The binder covered a surface of a putative gamma-glutamylcyclotransferase made up of two helical stretches, several strands and the loops between them, where tyrosines and leucines lay among polar and charged side chains.

Target sequence: MIKLFTYGSLQHDDVQENLFGRVLHGTPERIIGYELKRIQIEEEFGIVHYPVIVETENPADFIDGMVYNVTEKELHQADLYEGMHYKRVEVHLNSNQKAWAYSAADLTHF

The starting design was a helical minibinder of 89 residues: SAFEREVQSIKRQVQASTDHPEQRRLVKRLLRMFRDAESDEQRQIVLDAFSELIRFLMENYSSDNPEAYIIIRMMIKAQVRFAGEEPYA

A model of the two together, with the target as the first chain:
Amino acid sequence: MIKLFTYGSLQHDDVQENLFGRVLHGTPERIIGYELKRIQIEEEFGIVHYPVIVETENPADFIDGMVYNVTEKELHQADLYEGMHYKRVEVHLNSNQKAWAYSAADLTHF
Amino acid sequence: SAFEREVQSIKRQVQASTDHPEQRRLVKRLLRMFRDAESDEQRQIVLDAFSELIRFLMENYSSDNPEAYIIIRMMIKAQVRFAGEEPYA
């Protein structure tokens, strides 16, 4: 199984049901050396804000979230949901395990 | 109501189409109706249609179809924002 660390709407039961066809069981976790920022995207019906994690060099920075075990198909479905504004990166959990997480695809405009 | 009849008509047009650009334009019409809705009842009518269309697209297209997922994502974003939350991640 593949571990996916989440910090936003992927944690929502409704999103999981719509995207994967099931509600996932998550475990609380933390990643170190990241801070939460919001990006502003202009879309057809106005400006929308998205949460993103950004790597820092400060071990005092952290993000709390949930880790889920997903299948390869479900990870692909998550990639499609996250779209072009996010890229998948490998992170180290506070439990010293590795997981995938979604980070900003373009960090040049924070 | 005229609002509900229009929503159902657009929903059926999406379901009858095999052209993703057309399906996307039709979902955008539903998004405009959602934005312009005058009551929570009207908003809920659109959200119910979104749930049906998400299931339709999931059942009729591959889970790795990027064009279908663009359309699905538009509808999920509306549902998440109506709940007062931010999409993604």

All structures and outcomes described here were computed from predictions of the binding interface, and none was measured. In each round, swaps were made in the binder on the background of the incumbent, the best design up to that point, and they were kept only if the variant displaced it.

## Round 1: Arg73Phe and Ala89Ile

Binder Arg73, in helix 4, hydrogen-bonded to the backbone of target Leu80 and lay against target Tyr81. The binder's terminal Ala89 made backbone hydrogen bonds to target Tyr7, Gly8 and Glu82 and touched target Tyr7 and Tyr86. Swapping both was predicted to weaken binding. The variant could not be placed reliably; crowding by the larger terminal side chain is one possibility, but neither swap was tested alone.

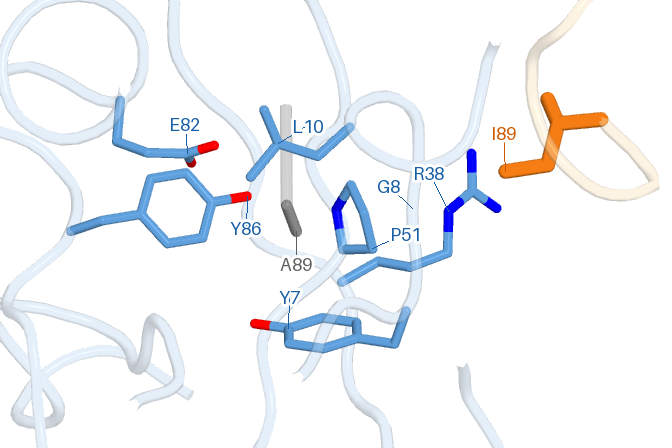
Ala89Ile overlaid on the incumbent's pose, with the old side chain gray, the new one orange and target residues, including Tyr7, Gly8 and Tyr86, blue. Only one of the repeated predictions is pictured each time, with dashes for its possible hydrogen bonds; the text goes by what most predictions agree on, which may be fewer bonds.

## Round 2: Arg73Phe and Tyr88Gln

The same Arg73 swap was paired with one at binder Tyr88, which bonded through its backbone to target Ser9 and Tyr81 and nestled among target Tyr50, Tyr81, Glu82 and Tyr86. This pair came out behind in the prediction. No dependable binding mode emerged. Losing the aromatic ring may have loosened the tail, although Phe73 could also have been responsible.

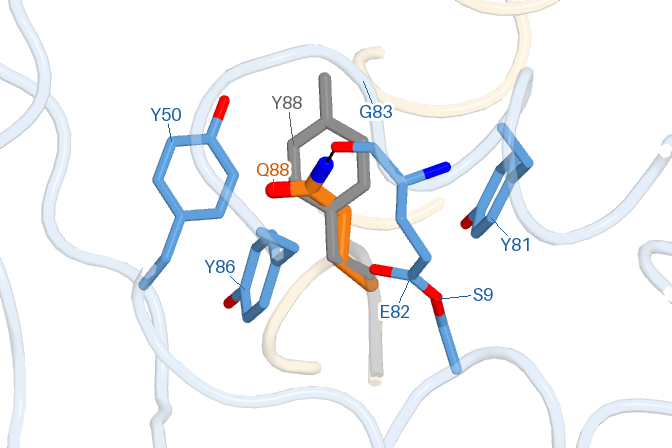
Tyr88Gln among target Ser9, Tyr50, Tyr81 and Tyr86.

## Round 3: Pro87Arg

Pro87, in the binder's tail, rested on target Tyr50. Arginine here was expected to reduce affinity. The binder's placement became uncertain, perhaps because the compact, rigid proline had helped hold the tail in shape.

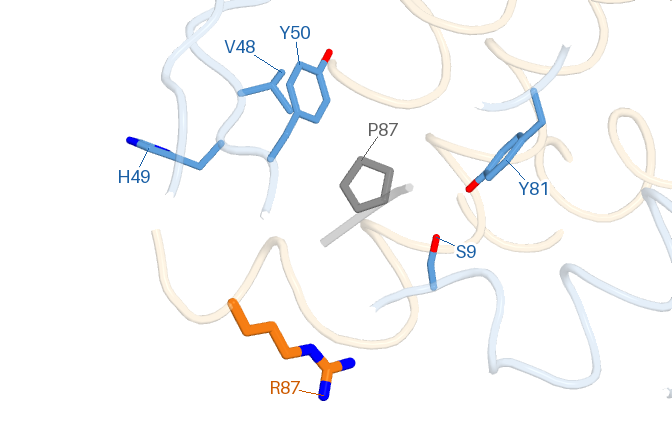
Pro87Arg superimposed on the incumbent's pose, near target Val48, His49 and Tyr50.

## Round 4: Gln79Thr

Binder Gln79 reached from helix 4 to hydrogen-bond with target Asn18. Predicted binding was essentially unchanged by threonine. The shorter side chain made no consistent contact with the target, suggesting that the bond contributed little.

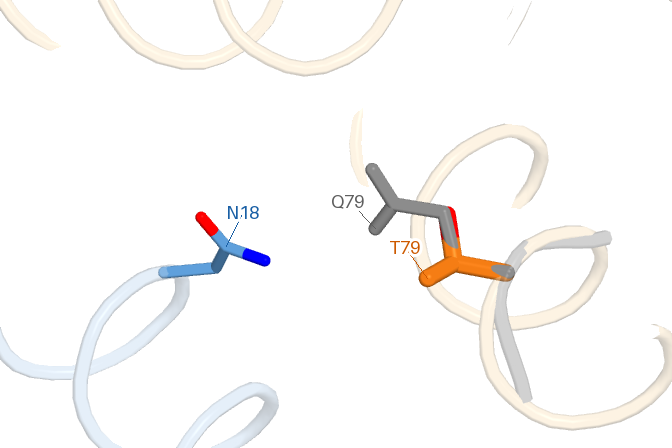
Gln79Thr beside target Asn18.

## Round 5: Arg32Tyr and Arg73Pro

Binder Arg32, in helix 2, formed a salt bridge with target Glu44, while binder Arg73 engaged target Leu80 and Tyr81. The variant came out level in the prediction. Tyr32 leaned on target Phe45 and Pro73 on target Tyr81, and binder Tyr69 stopped packing against target Gln77. Neither arginine appeared essential, even with a potentially helix-straining proline in place of one.

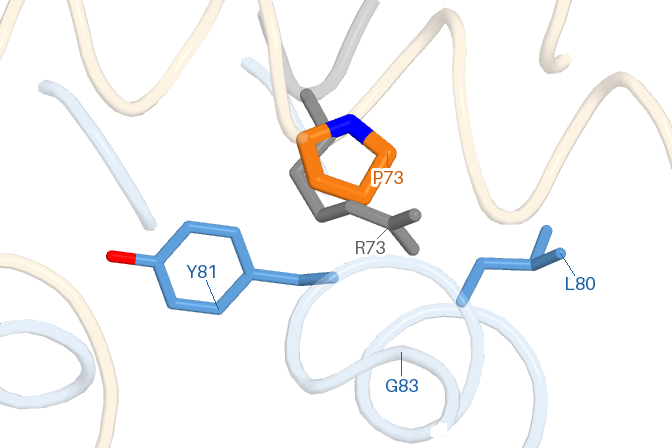
Arg73Pro with target Leu80, Tyr81 and Gly83.

## Round 6: Ser63Ala and Tyr69Arg

Ser63, in a binder loop, touched target Gln77. Binder Tyr69, in helix 4, hydrogen-bonded to that glutamine and packed against it and target Leu19 and Leu80. Together the swaps were predicted to weaken binding. Ala63 only grazed the target, Arg69 retained just target Leu80, and binder Arg73 lost its hydrogen bond. A charged group probably suited this leucine-lined patch poorly, though the two effects were not separated.

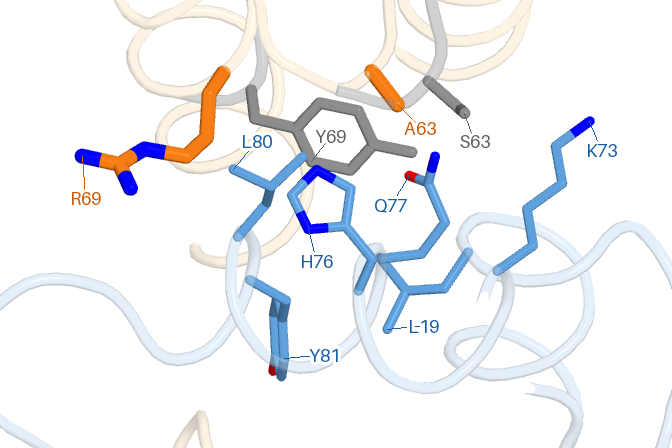
Tyr69Arg and Ser63Ala facing target Leu19, Gln77 and Leu80.

## Round 7: Tyr69Ile and Ala89Phe

Binder Tyr69 lay across target Leu19, Gln77 and Leu80, and binder Ala89 sat against target Tyr7 and Tyr86. The prediction put this variant behind the incumbent. Its pose was too uncertain for contacts to be read. Phenylalanine may have overfilled the terminal site, but a cost from Ile69 could not be excluded.

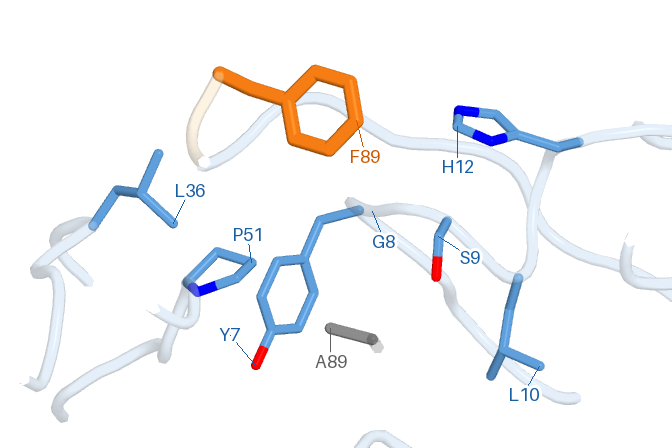
Ala89Phe overlaid on the incumbent's pose, near target Tyr7, Gly8, Leu10 and Pro51.

## Round 8: Gln79Leu and Glu85Gly

These swaps replaced binder Gln79, bonded to target Asn18, and binder Glu85, which lay against target His12. No appreciable change in affinity was expected. Leu79 and Gly85 merely brushed the same partners, so both original contacts seemed peripheral.

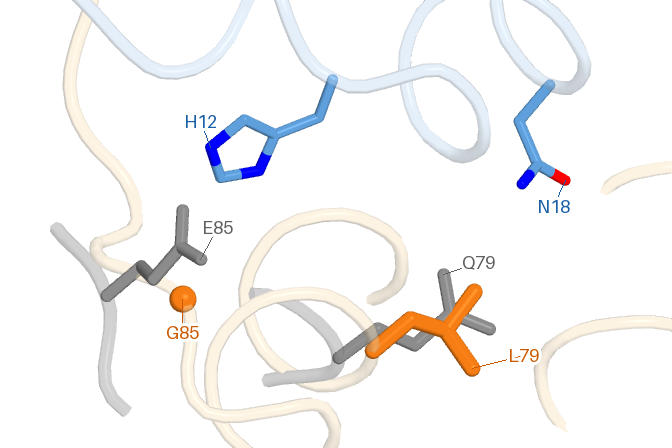
Gln79Leu and Glu85Gly with target Asn18 and His12.

## Round 9: Leu31Met and Pro87Tyr

Binder Leu31, in helix 2, contacted target Phe45, and binder Pro87 contacted target Tyr50. The combination was expected to reduce affinity, and it yielded no trustworthy pose. Loss of the proline was the likelier cause, since replacing it alone had also been unfavorable.

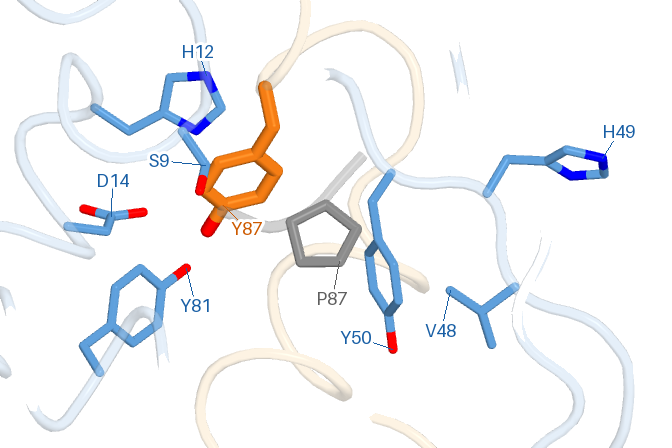
Pro87Tyr laid over the incumbent's pose, with target Val48, His49 and Tyr50.

## Round 10: Lys77His

Binder Lys77, in helix 4, made a salt bridge to target Glu43 and a hydrogen bond to target Tyr50. Histidine was predicted to strengthen binding greatly, and the variant became the incumbent. His77 packed against target Tyr81. Elsewhere, binder Pro66 met target Leu80, binder Arg73 bonded to the backbone of target Tyr81, and binder Tyr88 reached target Ile41. A compact ring probably fitted beside the tyrosine better than a long, charged chain did, letting the helix and tail settle more closely.

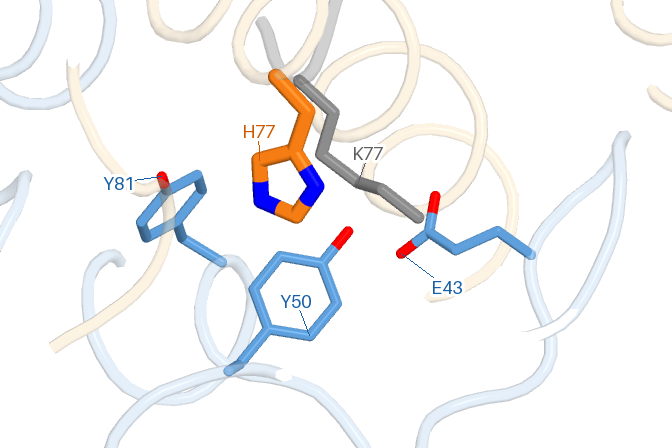
Lys77His among target Glu43, Tyr50 and Tyr81.

## Round 11: Ile54Gln

Ile54, in binder helix 3, packed against target Asn18. With glutamine there, the design came out far behind in the prediction. Gln54 still touched the asparagine and hydrogen-bonded to it, while binder Gln79 lost its own bond to that residue and binder His77 gained one to target Glu43. Because the Gln79 bond had seemed dispensable, the contacts explained little. Burying an amide in place of a hydrocarbon may have cost more than the new bonds repaid.

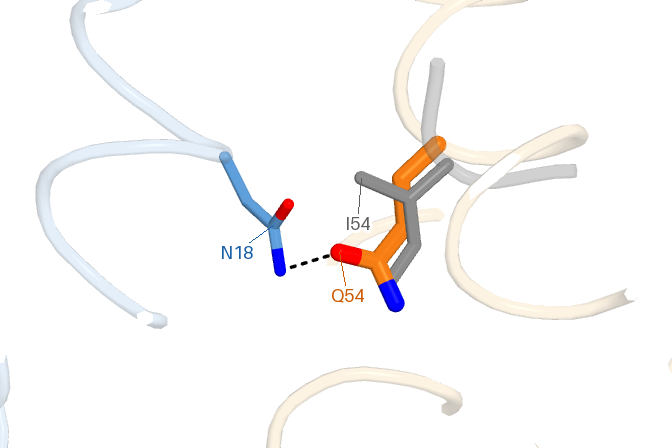
Ile54Gln next to target Asn18.

## Round 12: Arg73Ser and Arg81Tyr

In the incumbent, binder Arg73 bonded to the backbones of target Leu80 and Tyr81. Binder Arg81, also in helix 4, held the salt bridge to target Glu43 and the hydrogen bond to target Tyr50 once made by binder Lys77. The double swap was expected to enhance affinity and was carried forward.

Ser73 stayed against target Tyr81, and the binder's new Tyr81 covered target Phe45 and Val48. Binder Phe34 and His77 also gained contact with target Phe45, although other interactions lapsed, including that of binder Met58 with target Leu19. Aromatic packing around the target phenylalanine may have outweighed the lost polar bonds, but neither swap could be credited separately.

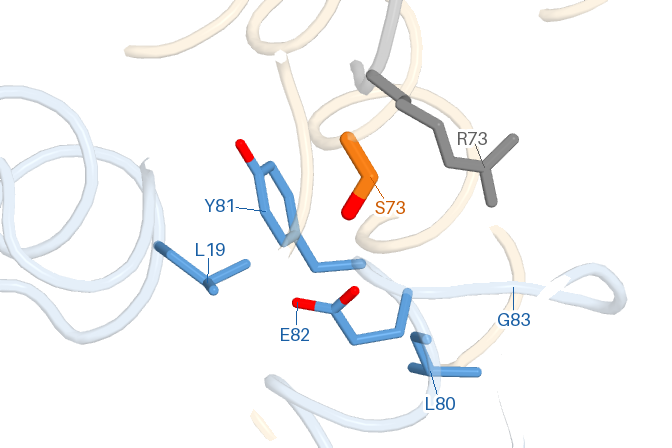
Arg73Ser with target Leu19, Leu80 and Tyr81.

## Round 13: Leu31Glu and Arg35Lys

On binder helix 2, Leu31 now touched target Glu44, and Arg35 lay along target Phe45. The swaps made little difference to predicted binding. Glu31 contacted both target residues, and Lys35 kept the phenylalanine. Binder Pro87 shifted from target Tyr50 to Val48, and binder Tyr88 lost its packing with target Tyr81. The aliphatic stems of the new side chains presumably sufficed.

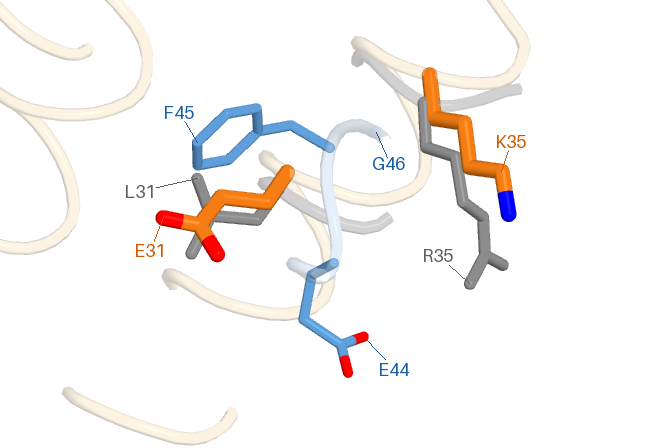
Arg35Lys and Leu31Glu beside target Glu44 and Phe45.

## Round 14: Pro66Asp and Tyr69Val

Early in binder helix 4, Pro66 touched target Leu80, and Tyr69 lay against target Leu19 and Gln77. This variant came out far ahead in the prediction and took over as the incumbent. Asp66 hydrogen-bonded to target His76 and packed against it and target Leu80, while Val69 sat on target Gln77 and Leu80. The smaller hydrophobic residue may have let the helices fit more snugly, and the new bond may have helped; the gain belonged to the pair.

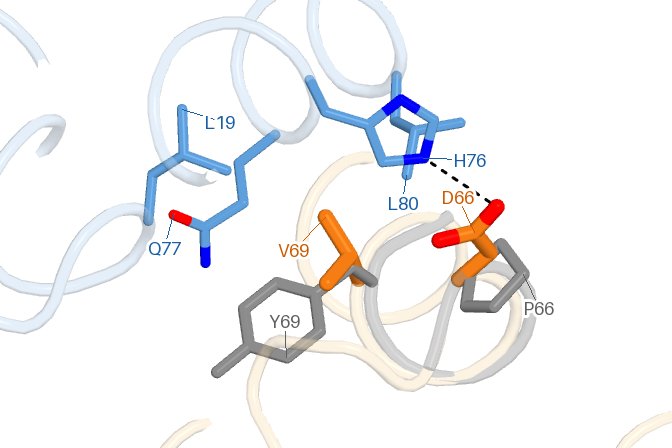
Tyr69Val and Pro66Asp against target Leu19, His76, Gln77 and Leu80.

## Round 15: Leu31His and Ala89Val

Binder Leu31 contacted target Glu44 and Phe45, and binder Ala89 remained tucked against target Tyr7 and Tyr86. Expected affinity stayed about the same. His31 kept the leucine's partners, and Val89 preserved the terminal backbone bonds while also reaching target Pro51. Binder Gln79 lost its bond to target Asn18. The terminal site apparently had room for a modest enlargement.

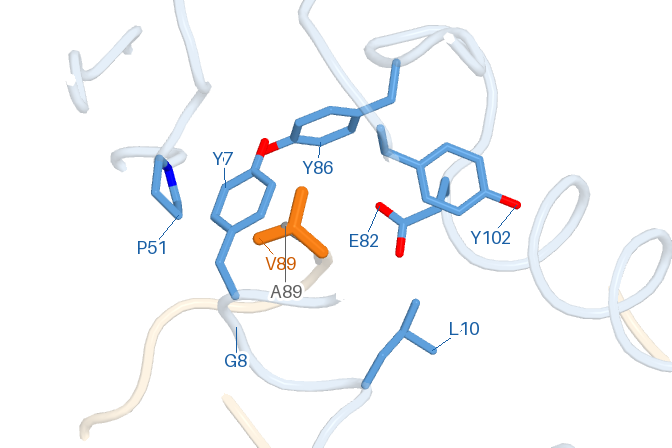
Ala89Val among target Tyr7, Pro51 and Tyr86.

## Round 16: Ser63Asp and Ala89Ser

Binder Ser63 only skimmed target Lys73 and Gln77, whereas binder Ala89 was held through its backbone by target Tyr7, Gly8 and Glu82. The prediction placed the variant roughly even with the incumbent. Asp63 formed a salt bridge with target Lys73 and a backbone bond to target Gln77, but binder Asp64 lost its bridge to that lysine. Ser89 added hydrogen bonds to target Tyr86 and the backbone of target Pro51. One bridge had seemingly replaced another, and the hydroxyl's bonds may only have repaid its removal from water.

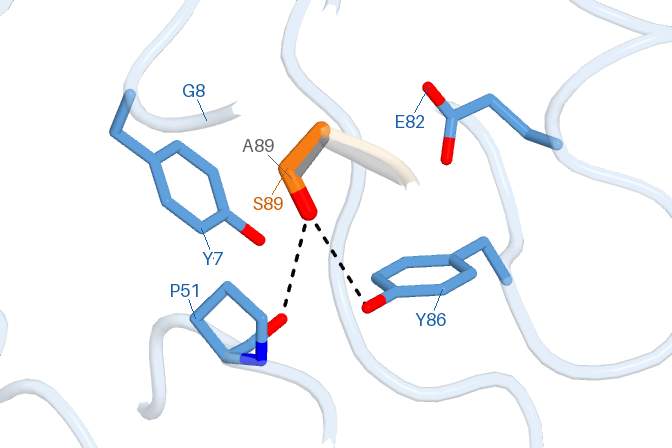
Ala89Ser with target Tyr7, Pro51, Glu82 and Tyr86.

## Round 17: Phe34Leu and Asp66Pro

Binder Phe34 packed against target Phe45, and binder Asp66 engaged target His76 and Leu80. Modelled binding hardly moved. Leu34 and Pro66 made only glancing contact with target Phe45 and Leu80, respectively, while binder Phe82 gained contact with that phenylalanine. The bond to target His76 thus looked dispensable, pointing indirectly to binder Val69 as the larger contributor in round 14.

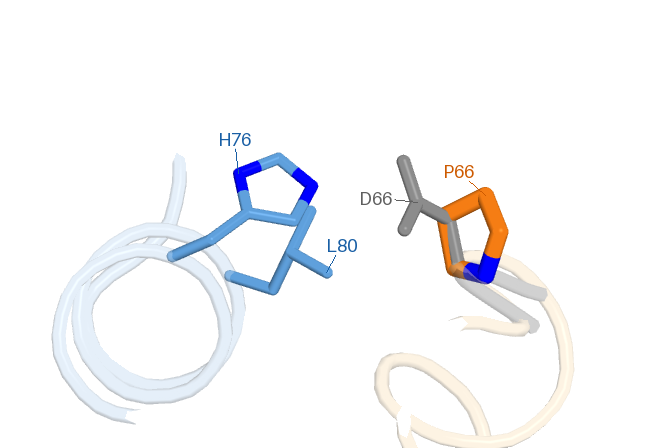
Asp66Pro near target His76 and Leu80.

## Round 18: Ser73Ile and Phe82Tyr

Binder Ser73 touched target Tyr81, while binder Phe82 had no persistent partner on the target. The pair was predicted to be about neutral. Ile73 spread across target Leu19, Leu80 and Tyr81, and binder Tyr82 remained unengaged. Binder Val69 lost contact with target Gln77, possibly offsetting the added packing.

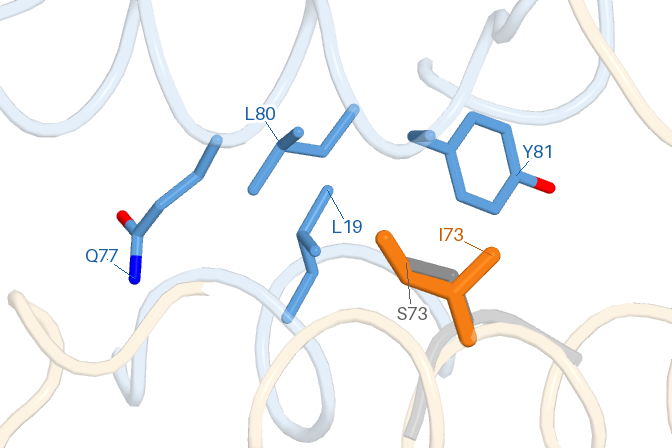
Ser73Ile facing target Leu19, Leu80 and Tyr81.

## Round 19: Met74Leu and Val80Thr

In binder helix 4, Met74 made no lasting target contact, and Val80 rested on target Ser9. The swaps left expected affinity much as it was. Leu74 stayed clear of the target, Thr80 lightly brushed target Ser9, Val15 and Tyr81, and binder Glu85 gained a hydrogen bond to target His12. Both positions seemed tolerant of similarly sized replacements.

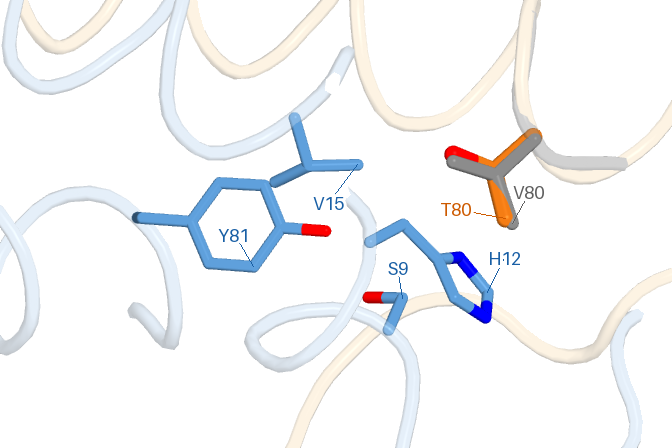
Val80Thr with target Ser9, His12, Val15 and Tyr81.

## The final design and what the target favored

The best design carried Lys77His, Arg73Ser, Arg81Tyr, Pro66Asp and Tyr69Val, and it came out far ahead of the start in the prediction, with a confidently modelled interface.

Final sequence: SAFEREVQSIKRQVQASTDHPEQRRLVKRLLRMFRDAESDEQRQIVLDAFSELIRFLMENYSSDNDEAVIIISMMIHAQVYFAGEEPYA

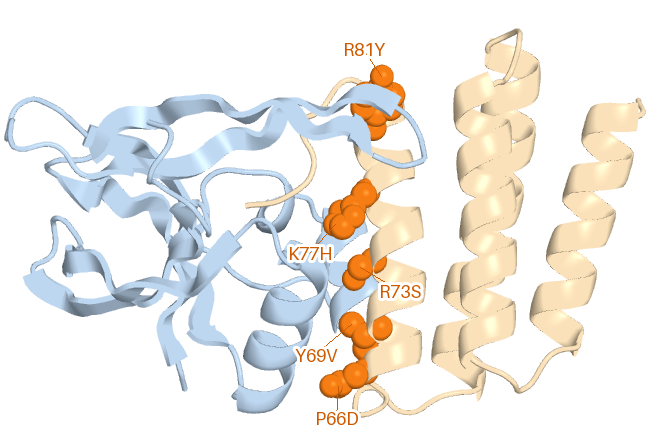
The whole final complex, with the target pale blue, the binder pale orange and side chains that differ from the start as orange spheres.

The predictions favored compact side chains where binder helix 4 crossed target Gln77, Leu80 and Tyr81. Histidine at binder position 77 was the only gain traced to a single swap, while valine at 69 had indirect support and position 73 accepted serine, proline or isoleucine. Tyrosine at binder position 81, introduced with Ser73, joined an aromatic cluster around target Phe45. At binder position 54, opposite target Asn18, nonpolar isoleucine was strongly preferred to glutamine.

In the binder's tail, the predictions favored Pro87, probably the ring of Tyr88, and a small residue at 89 (alanine, serine or valine), with the backbone paired to target Tyr7, Gly8 and Ser9. They argued against replacing Pro87. Less certainly, because these appeared only in double swaps, they also disfavored isoleucine or phenylalanine at binder position 89, glutamine at 88, phenylalanine at 73, and arginine or isoleucine at 69. Binder positions 31, 32, 35, 79 and 85 were forgiving, and extra hydrogen bonds or salt bridges did not reliably improve predicted binding. Close fit along helix 4 and a well-seated tail appeared to matter more.